Q: The target is ribosomal RNA small subunit methyltransferase A from Acidobacteriaceae: MRGGWGRFPPKSREVAAISGKHKPKLGQNFLVSEAACRSIVEALGNLGARTVVEIGPGKGAITELLANRAERLIAIELDRELAPRLRERFARRETVTVIEDDVLRVDLSALARPGEKLLVVGNLPYYMTSEILLHLIRHEAAIERAVVMVQREVADRVAAGPGSRDYGLLSVTAQLHARVEKLLTLPPGAFSPPPEVYSTVLRWTMHSRTDELGVDPTRFTGFLRSCFAQKRKTLGNNLRAAKYEPAAIAGAMQSAGVAAGVRAEELSLEALAALWRTLEDRS

The starting minibinder is: MEDDEEKEVKEEIREARRIAKEFAEEMKEMRKNGKKIDMDRVFKIFHKFERFFIKHQDELLDDVFSDAFRKLRRAFMELQEAFSEAEKEEK

The two are predicted to dock like this:
Amino acid sequence: MRGGWGRFPPKSREVAAISGKHKPKLGQNFLVSEAACRSIVEALGNLGARTVVEIGPGKGAITELLANRAERLIAIELDRELAPRLRERFARRETVTVIEDDVLRVDLSALARPGEKLLVVGNLPYYMTSEILLHLIRHEAAIERAVVMVQREVADRVAAGPGSRDYGLLSVTAQLHARVEKLLTLPPGAFSPPPEVYSTVLRWTMHSRTDELGVDPTRFTGFLRSCFAQKRKTLGNNLRAAKYEPAAIAGAMQSAGVAAGVRAEELSLEALAALWRTLEDRS
Amino acid sequence: MEDDEEKEVKEEIREARRIAKEFAEEMKEMRKNGKKIDMDRVFKIFHKFERFFIKHQDELLDDVFSDAFRKLRRAFMELQEAFSEAEKEEK
């Protein structure tokens, strides 16, 4: 088990390329570790003929590395003070575009060239993390791979398996659409200002499992929300609240070999898919 | 009738929003009065918000809470701006 703070090289190595006079707004944690920057860029893979989308470049800690390697770099920056500075810094780089906007308002599929899938990278602000992750999932068809920095607890939930205390709706939602890997954990000192908690670099290789699981994407996503609706209720109770017929619930659970009192957190994505298919057949 | 768990989460979100609005007003008052910002207190409050968003990351995916979270996010961004403006006057 990785401990926490002490597993990342005991820091201390401050990034020499700390930028200029811009004061961060609270909630902005800028990556300052040069080693972490290189690891993140390497985790994206070969960038030579690719379009890379960077979410929240901030002071550009990894942006220069990306610009030197990617055929196209599109940086999406919400901060109205940082975005013009980035645009000026990269003004002579024809391959770099800076969009001053909220990534949630950007149609990521429109950024991909015909037949292309994007590589995405970002240091996600903690108050937008789940919304941005959902945004990536909604654009899975346009994305090959995403490498994102999130709070360690968020990463643990995204990657969790059934039966663990971290397993929940975020876990099944992410894993339905991607293979998720935790690559490394960064101590607070890798950022300026340091956040309260550790951060984890996640790699998402987009891969929809809906065909393989035999489920309709939209209806099954709704089913998953119903299954996990109330943490303190059993699966059966959550499904009754979602207006599934009690006899159909009981029959489907019996056919799937799951206990009447099971909670959704105890079931794999495969088991939930099988349950959904049975409920659809009995309706 | 609203589920007990759903009601508890909505109340937590409303309380977080109230705190963000109250602190934003405090920052505006300090700016107007030329008072110095207590950075330790500010960091503690922002760290509480960090923990709050981590705690509710599943609920952020649930449409039942989407309106409440949208309002909280707006209040939190207003707090960020109020702090940024107040900090400029410390120089």
């Amino acid at each position: 088990m990785r401990g926490g703070w002490g597993r990342f090289p005991p820091k201390s190595r401050e990034v020499a390329a700390i930028s200029g006079k811009h004061k961060p707004k609270l909630g902005q944690n800028f990556l300052v570790s040069e080693a972490a920057c290189r690891s993140i860029v390497e985790a994206l893979g070969n960038l030579g003929a690719r379009t890379v989308v960077e979410i929240g470049p901030g002071k550009g800690a990894i942006t220069e590395l990306l610009a030197n390697r990617a055929e196209r770099l599109i940086a999406i920056e919400l901060d109205r003070e940082l975005a013009p500075r980035l645009r000026e810094r990269f003004a002579r780089r024809e391959t770099v575009t800076v969009i001053e906007d909220d990534v949630l308002r950007v149609d990521l599929s429109a950024l991909a060239r015909p037949g292309e899938k994007l590589l995405v990278v970002g240091n996600l602000p903690y108050y937008m993390t789940s919304e941005i992750l959902l945004h990536l999932i909604r654009h899975e068809a346009a994305i090959e791979r995403a490498v994102v920095m999130v709070q360690r607890e968020v990463a643990d939930r995204v990657a969790a398996g059934p039966g663990s205390r971290d397993y929940g709706l975020l876990s099944v939602t992410a894993q339905l659409h991607a293979r998720v890997e935790k690559l490394l954990t960064l101590p607070p000192g890798a950022f300026s200002p340091p956040p309260e908690v550790y951060s984890t670099v996640l790699r998402w290789t987009m891969h929809s499992r809906t065909d393989e699981l035999g489920v309709d994407p939209t209806r099954f996503t709704g089913f998953l929300r119903s299954c996990f609706a109330q943490k303190r209720k059993t699966l059966g109770n959550n499904l009754r609240a979602a207006k599934y017929e009690p006899a159909a619930i009981a029959g489907a659970m019996q056919s799937a070999g799951v206990a009447a009192g099971v909670r959704a957190e105890e079931l794999s994505l495969e088991a939930l898919a099988a349950l959904w298919r049975t409920l659809e057949d009995r309706s | 009738m609203e589920d007990d768990e759903e009601k508890e989460v909505k109340e937590e979100i409303r309380e977080a929003r109230r705190i963000a609005k109250e602190f934003a007003e405090e920052m505006k008052e300090m700016r107007k009065n030329g008072k110095k910002i207590d950075m330790d207190r500010v960091f503690k409050i922002f760290h509480k918000f960090e923990r709050f968003f981590i705690k509710h990351q599943d609920e952020l995916l649930d449409d039942v809470f989407s309106d409440a979270f949208r309002k909280l996010r707006r209040a939190f961004m207003e707090l960020q701006e109020a702090f940024s403006e107040a900090e400029k006057e410390e120089k």

Where do they meet?

A: Mainly the binder's second and third helices cover target L26, Y126, Y127 and a patch around L169, while its N-terminus reaches target Q230 to K233. All structures and binding effects here are computer predictions, not laboratory measurements. Edited residues are the binder's; the partners they touch are the target's.

Q: E50 lies against Y126, and Q57 touches S130, V154 and R157. What do E50M and Q57E do?

A: They are predicted to be very harmful. No reliable pose emerges, so the cause is unclear.

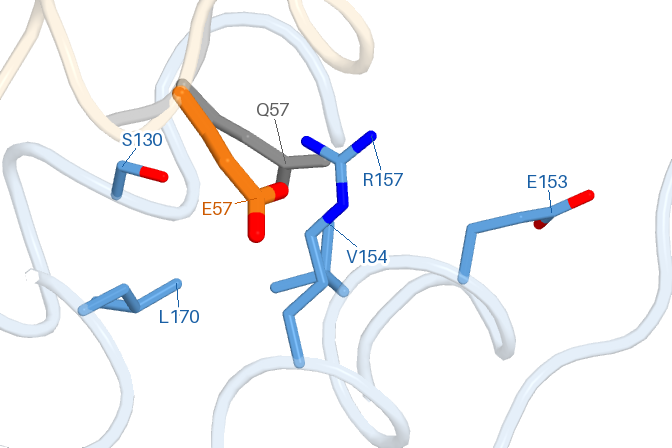
Q57E near target S130, V154 and R157, with the old side chain gray, the new orange and the target blue. Here and below, any dashes link polar atoms that lie close in one sampled model; the discussion ignores those that don't recur across predictions.

Q: What about D3S, F49R and E81G? D3 touches Q230 and K233, F49 grazes Y126, and binder E81 pairs with R80.

A: Predicted binding is much weaker, again without a trustworthy pose. Removing acids and adding arginine may suit this basic target poorly.

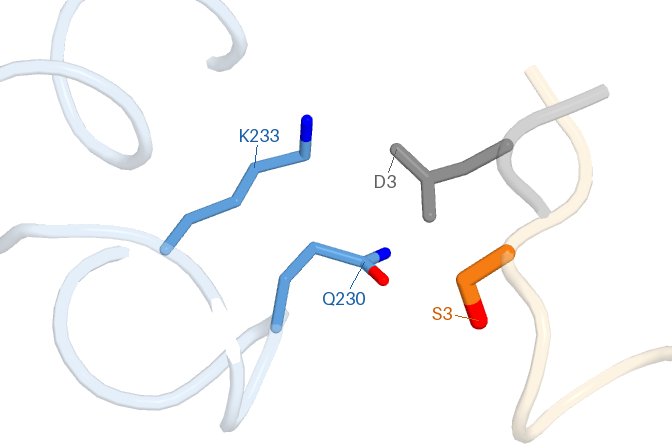
D3S, overlaid on the earlier pose, near target Q230 and K233.

Q: E5 grips Q230 to R232, and I54 rests on Q151 and E153. How do E5T and I54H fare?

A: The mutant is predicted to bind more weakly. The pose shifts, T5 finds no lasting partner, and H54 only brushes the surface. Either loss could matter.

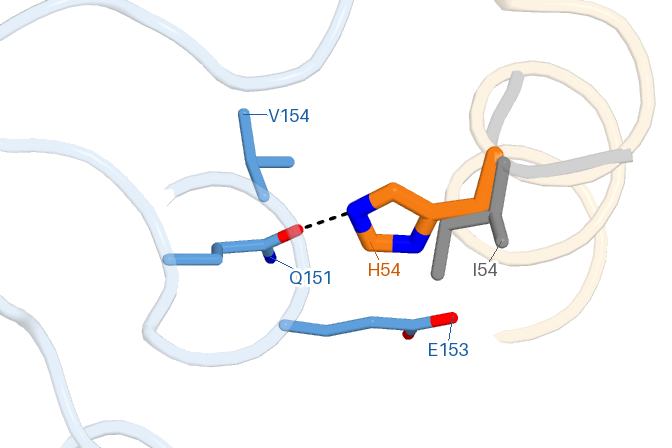
I54H near target Q151 and E153, with the old binder overlaid on the new pose.

Q: And E5T with D3Y, replacing the acid that pairs with K233?

A: That is predicted to be harmless, with little change. Y3 leans on R232 and T5 skims Q230. These acids seem dispensable, which casts suspicion on I54H in the previous mutant, unless Y3 compensates.

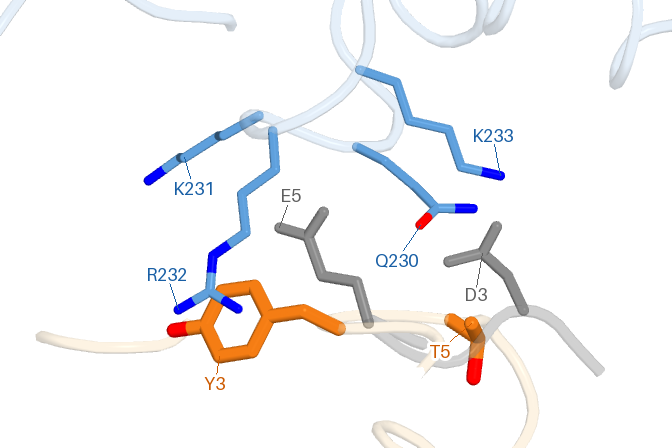
E5T and D3Y beside target Q230 to K233.

Q: F46 touches L26, Q57 sits by R157, and R73 pairs with D102 and E131. What of F46D, Q57E and R73K?

A: This mutant is predicted to bind far more tightly and becomes the running best. In a shifted pose, D46 hydrogen-bonds to Y126 and the G27 backbone, E57 forms a salt bridge with R157, and K73 keeps the one with E131. Aspartate plausibly satisfies polar groups that phenylalanine cannot, though no edit is isolated. Q57E is evidently tolerable here, so the first mutant's trouble may lie with E50M.

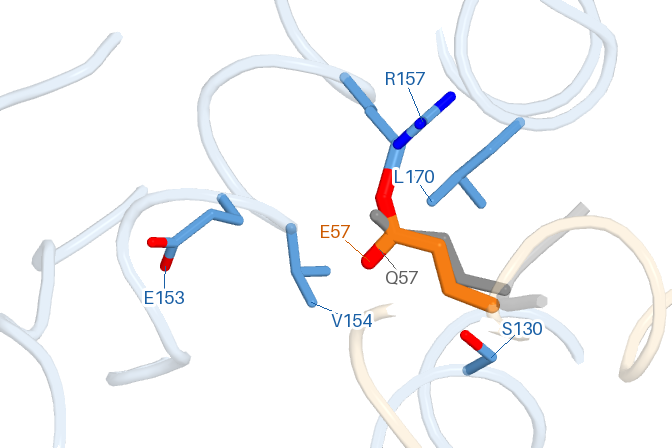
Q57E among target S130, V154 and R157.

Q: On that background, R51 pairs with E196, F52 touches W5, and I54 contacts Q151, E153 and V197. What follows from R51K, F52L and I54H?

A: Much weaker predicted binding. H54 hydrogen-bonds to Q151 but leaves V197, while K51 and L52 disengage. The shorter side chains at 51 and 52 may fall short of their partners.

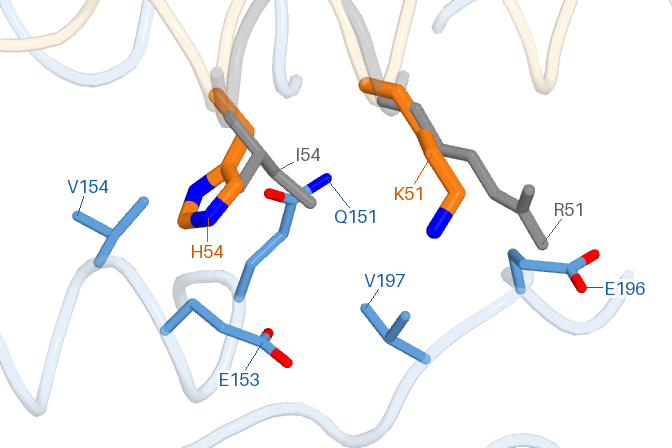
I54H and R51K near target Q151, E153, E196 and V197.

Q: M39 touches I18, and F49 touches W5 and Y126. How about M39E and F49L?

A: The pair is predicted to be helpful and joins the running best. E39 forms a salt bridge with K23, and L49 stays on Y126. The pose shifts, bringing binder D40 and F43 onto S19 but separating E57 from R157. Charge pairing may explain the gain, though either edit could contribute.

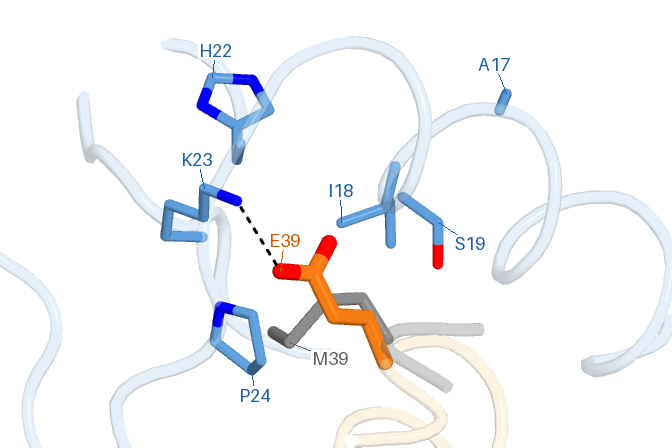
M39E near target I18, K23 and P24.

Q: D4 and F69 have no regular partners, while Q80 hydrogen-bonds to the L26 backbone and touches Y127. What happens with D4E, F69Y and Q80H?

A: The set is predicted to be strongly harmful. E4 stays unengaged and Y69 gains hydrogen bonds to Y127 and E131, but H80 loses the backbone bond and Y127. A rigid ring may fit worse than flexible glutamine.

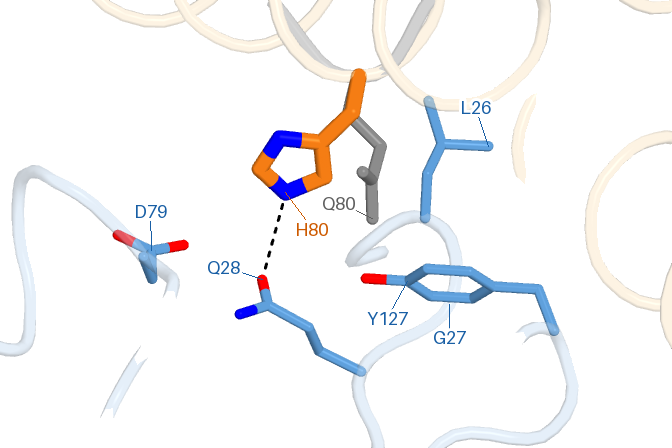
Q80H near target L26, Q28, D79 and Y127.

Q: E2 is free of the target, F43 nestles among I18, S19, H22, P24 and P193, and D58 bonds to the L170 backbone. What about E2Y, F43E and D58N?

A: Predicted binding weakens sharply. Y2 stays free and N58 keeps the bond, but E43 disengages, and binder E39 and D40 lose contacts as the pose moves. A charge probably suits this largely nonpolar niche poorly.

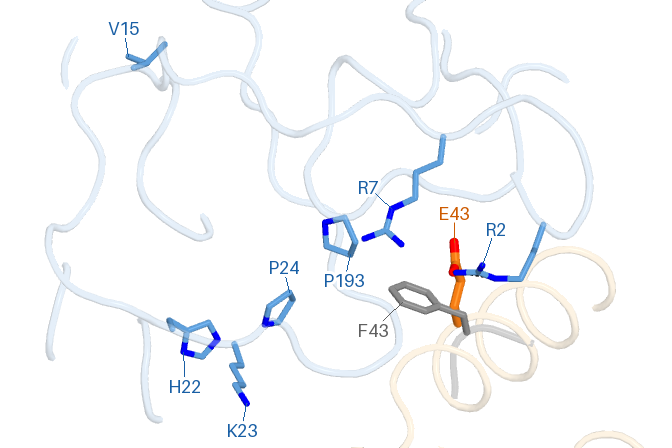
F43E near target H22, P24 and P193.

Q: E39 pairs with K23, R51 touches F8 and pairs with E196, and F76 covers G27, Y126 and Y127. How do E39Y, R51W and F76M do?

A: They are predicted to bind much more weakly. Y39 hydrogen-bonds to K23, W51 moves to E153 and V197, and M76 leaves G27. Losing the salt bridges is a likely cost.

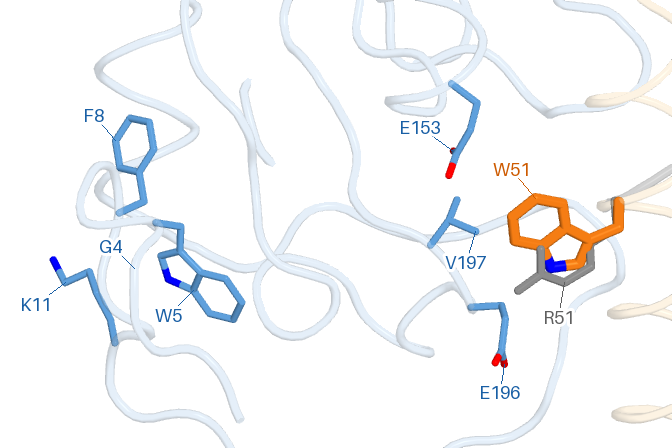
R51W near target F8, E153, E196 and V197.

Q: F53 lies on Y126 and Y127, Q80 bonds to L26, and F83 covers P24 and L26. What of F53V, Q80M and F83A?

A: The predicted harm is large, and no dependable pose remains. Stripping out aromatic rings and a hydrogen-bonding amide probably undermines the central interface.

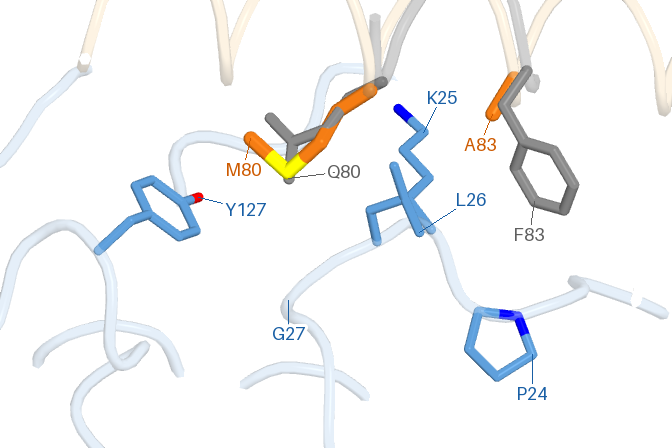
Q80M and F83A near target P24, L26 and Y127.

Q: And F43Y, D46N and D58T? The originals hold the P24 niche, G27 and Y126, and the L170 backbone, respectively.

A: This mutant is predicted to bind far more weakly. Y43 turns to E196, N46 keeps Y126 but loses G27, and T58 touches L169 without the backbone bond. These sites seem sensitive to small chemical differences, though blame cannot be divided.

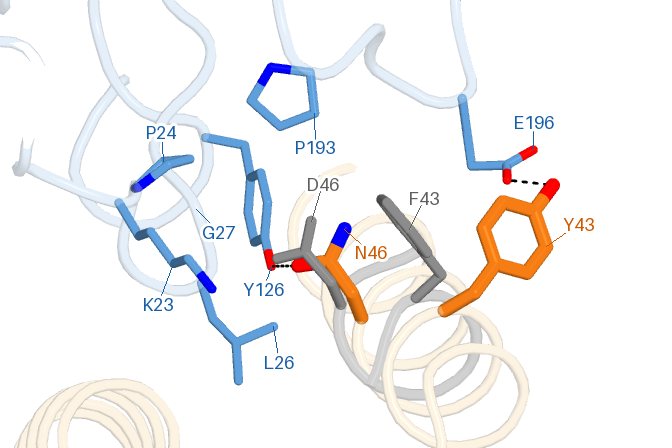
F43Y and D46N near target P24, G27, Y126 and E196.

Q: D58 bonds to L170, L60 touches S130, and L61 contacts L134, L169 and L170. What do D58N, L60I and L61I do?

A: They are predicted to be harmless, leaving the running best in place. Those contacts persist, and I61 also reaches S130. Position 58 apparently needs no charge, which points toward F43E in the earlier mutant containing D58N.

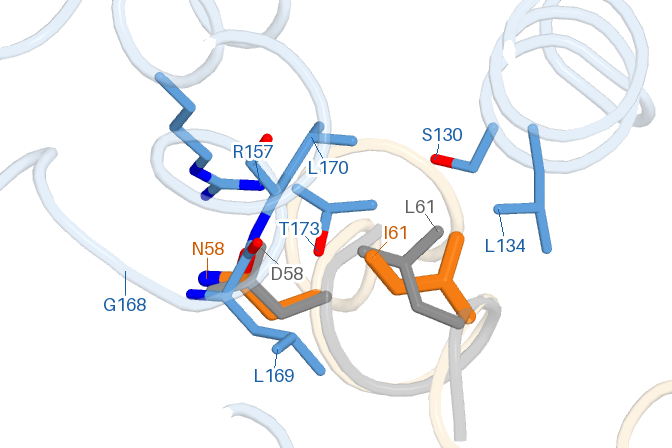
L61I and D58N near target L134, L169 and L170.

Q: Q80 holds L26 and Y127, while S84 grazes target E81. How about Q80H with S84N?

A: Predicted binding is far weaker. H80 keeps the backbone bond this time but again leaves Y127, N84 brushes K25, and binder E39 and D40 lose polar contacts. Both Q80H mutants fare badly, suggesting that the bond alone is insufficient.

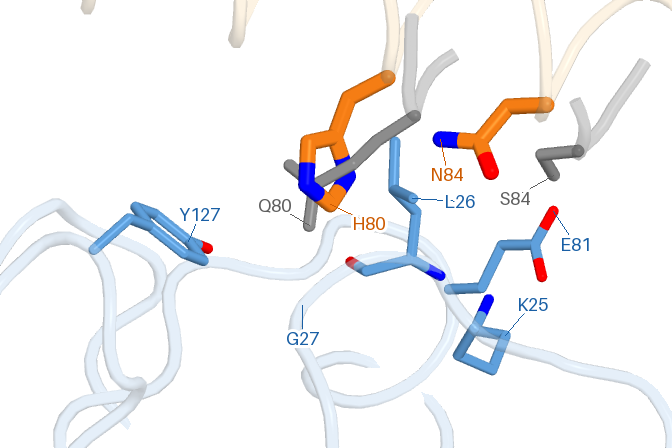
Q80H and S84N near target K25, L26, E81 and Y127.

Q: E5 touches Q230 and K231, F43 fills its niche, and K44 rests on V15. What about E5D, F43M and K44V?

A: The combination is predicted to be harmful. D5 pairs with R232 and V44 touches P9. M43 retains P24 and P193 and reaches V15, but loses I18, S19 and H22, perhaps only partly replacing the ring.

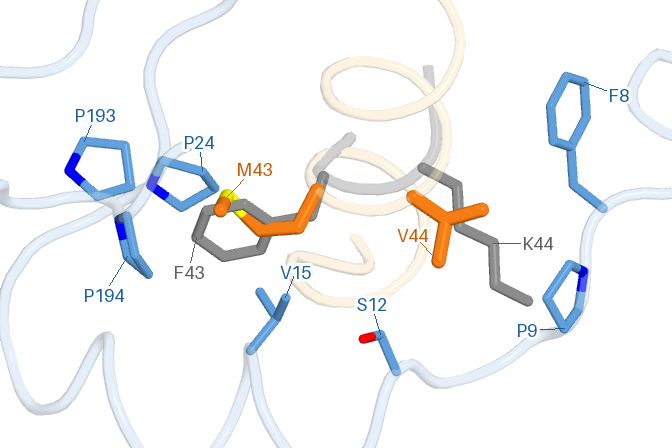
F43M and K44V near target P9, V15, P24 and P193.

Q: Which design comes out best?

A: The one carrying M39E, F46D, F49L, Q57E and R73K, predicted to bind far more tightly than the start: MEDDEEKEVKEEIREARRIAKEFAEEMKEMRKNGKKIDEDRVFKIDHKLERFFIKHEDELLDDVFSDAFRKLKRAFMELQEAFSEAEKEEK

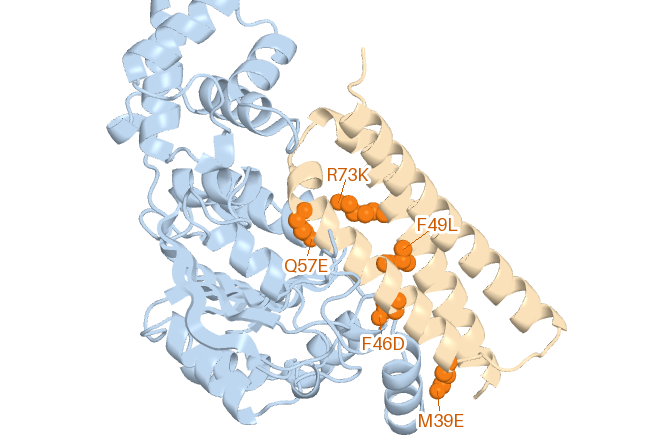
The final complex, with the target pale blue, the binder pale orange and changed side chains as orange spheres.

Q: What does this target want from a binder?

A: The predictions favor phenylalanine at binder 43 for the P24 niche, at 53 and 76 against Y126 and Y127, and at 83 over L26. They favor aliphatic side chains at 49, 54 and 61, with leucine or isoleucine serving at 61. The preferred polar anchors are D46 for G27 and Y126, Q80 for L26 and Y127, and aspartate or asparagine at 58 for the L170 backbone. Binder E39, R51 and K73 complement target K23, E196 and E131, while E57 hydrogen-bonds to S130. The N-terminus looks more forgiving.

They disfavor histidine at 54 or 80, replacing F43, shrinking the central aromatics, and trading salt bridges for bulk. Since the edits come in groups, each single-position preference remains an inference.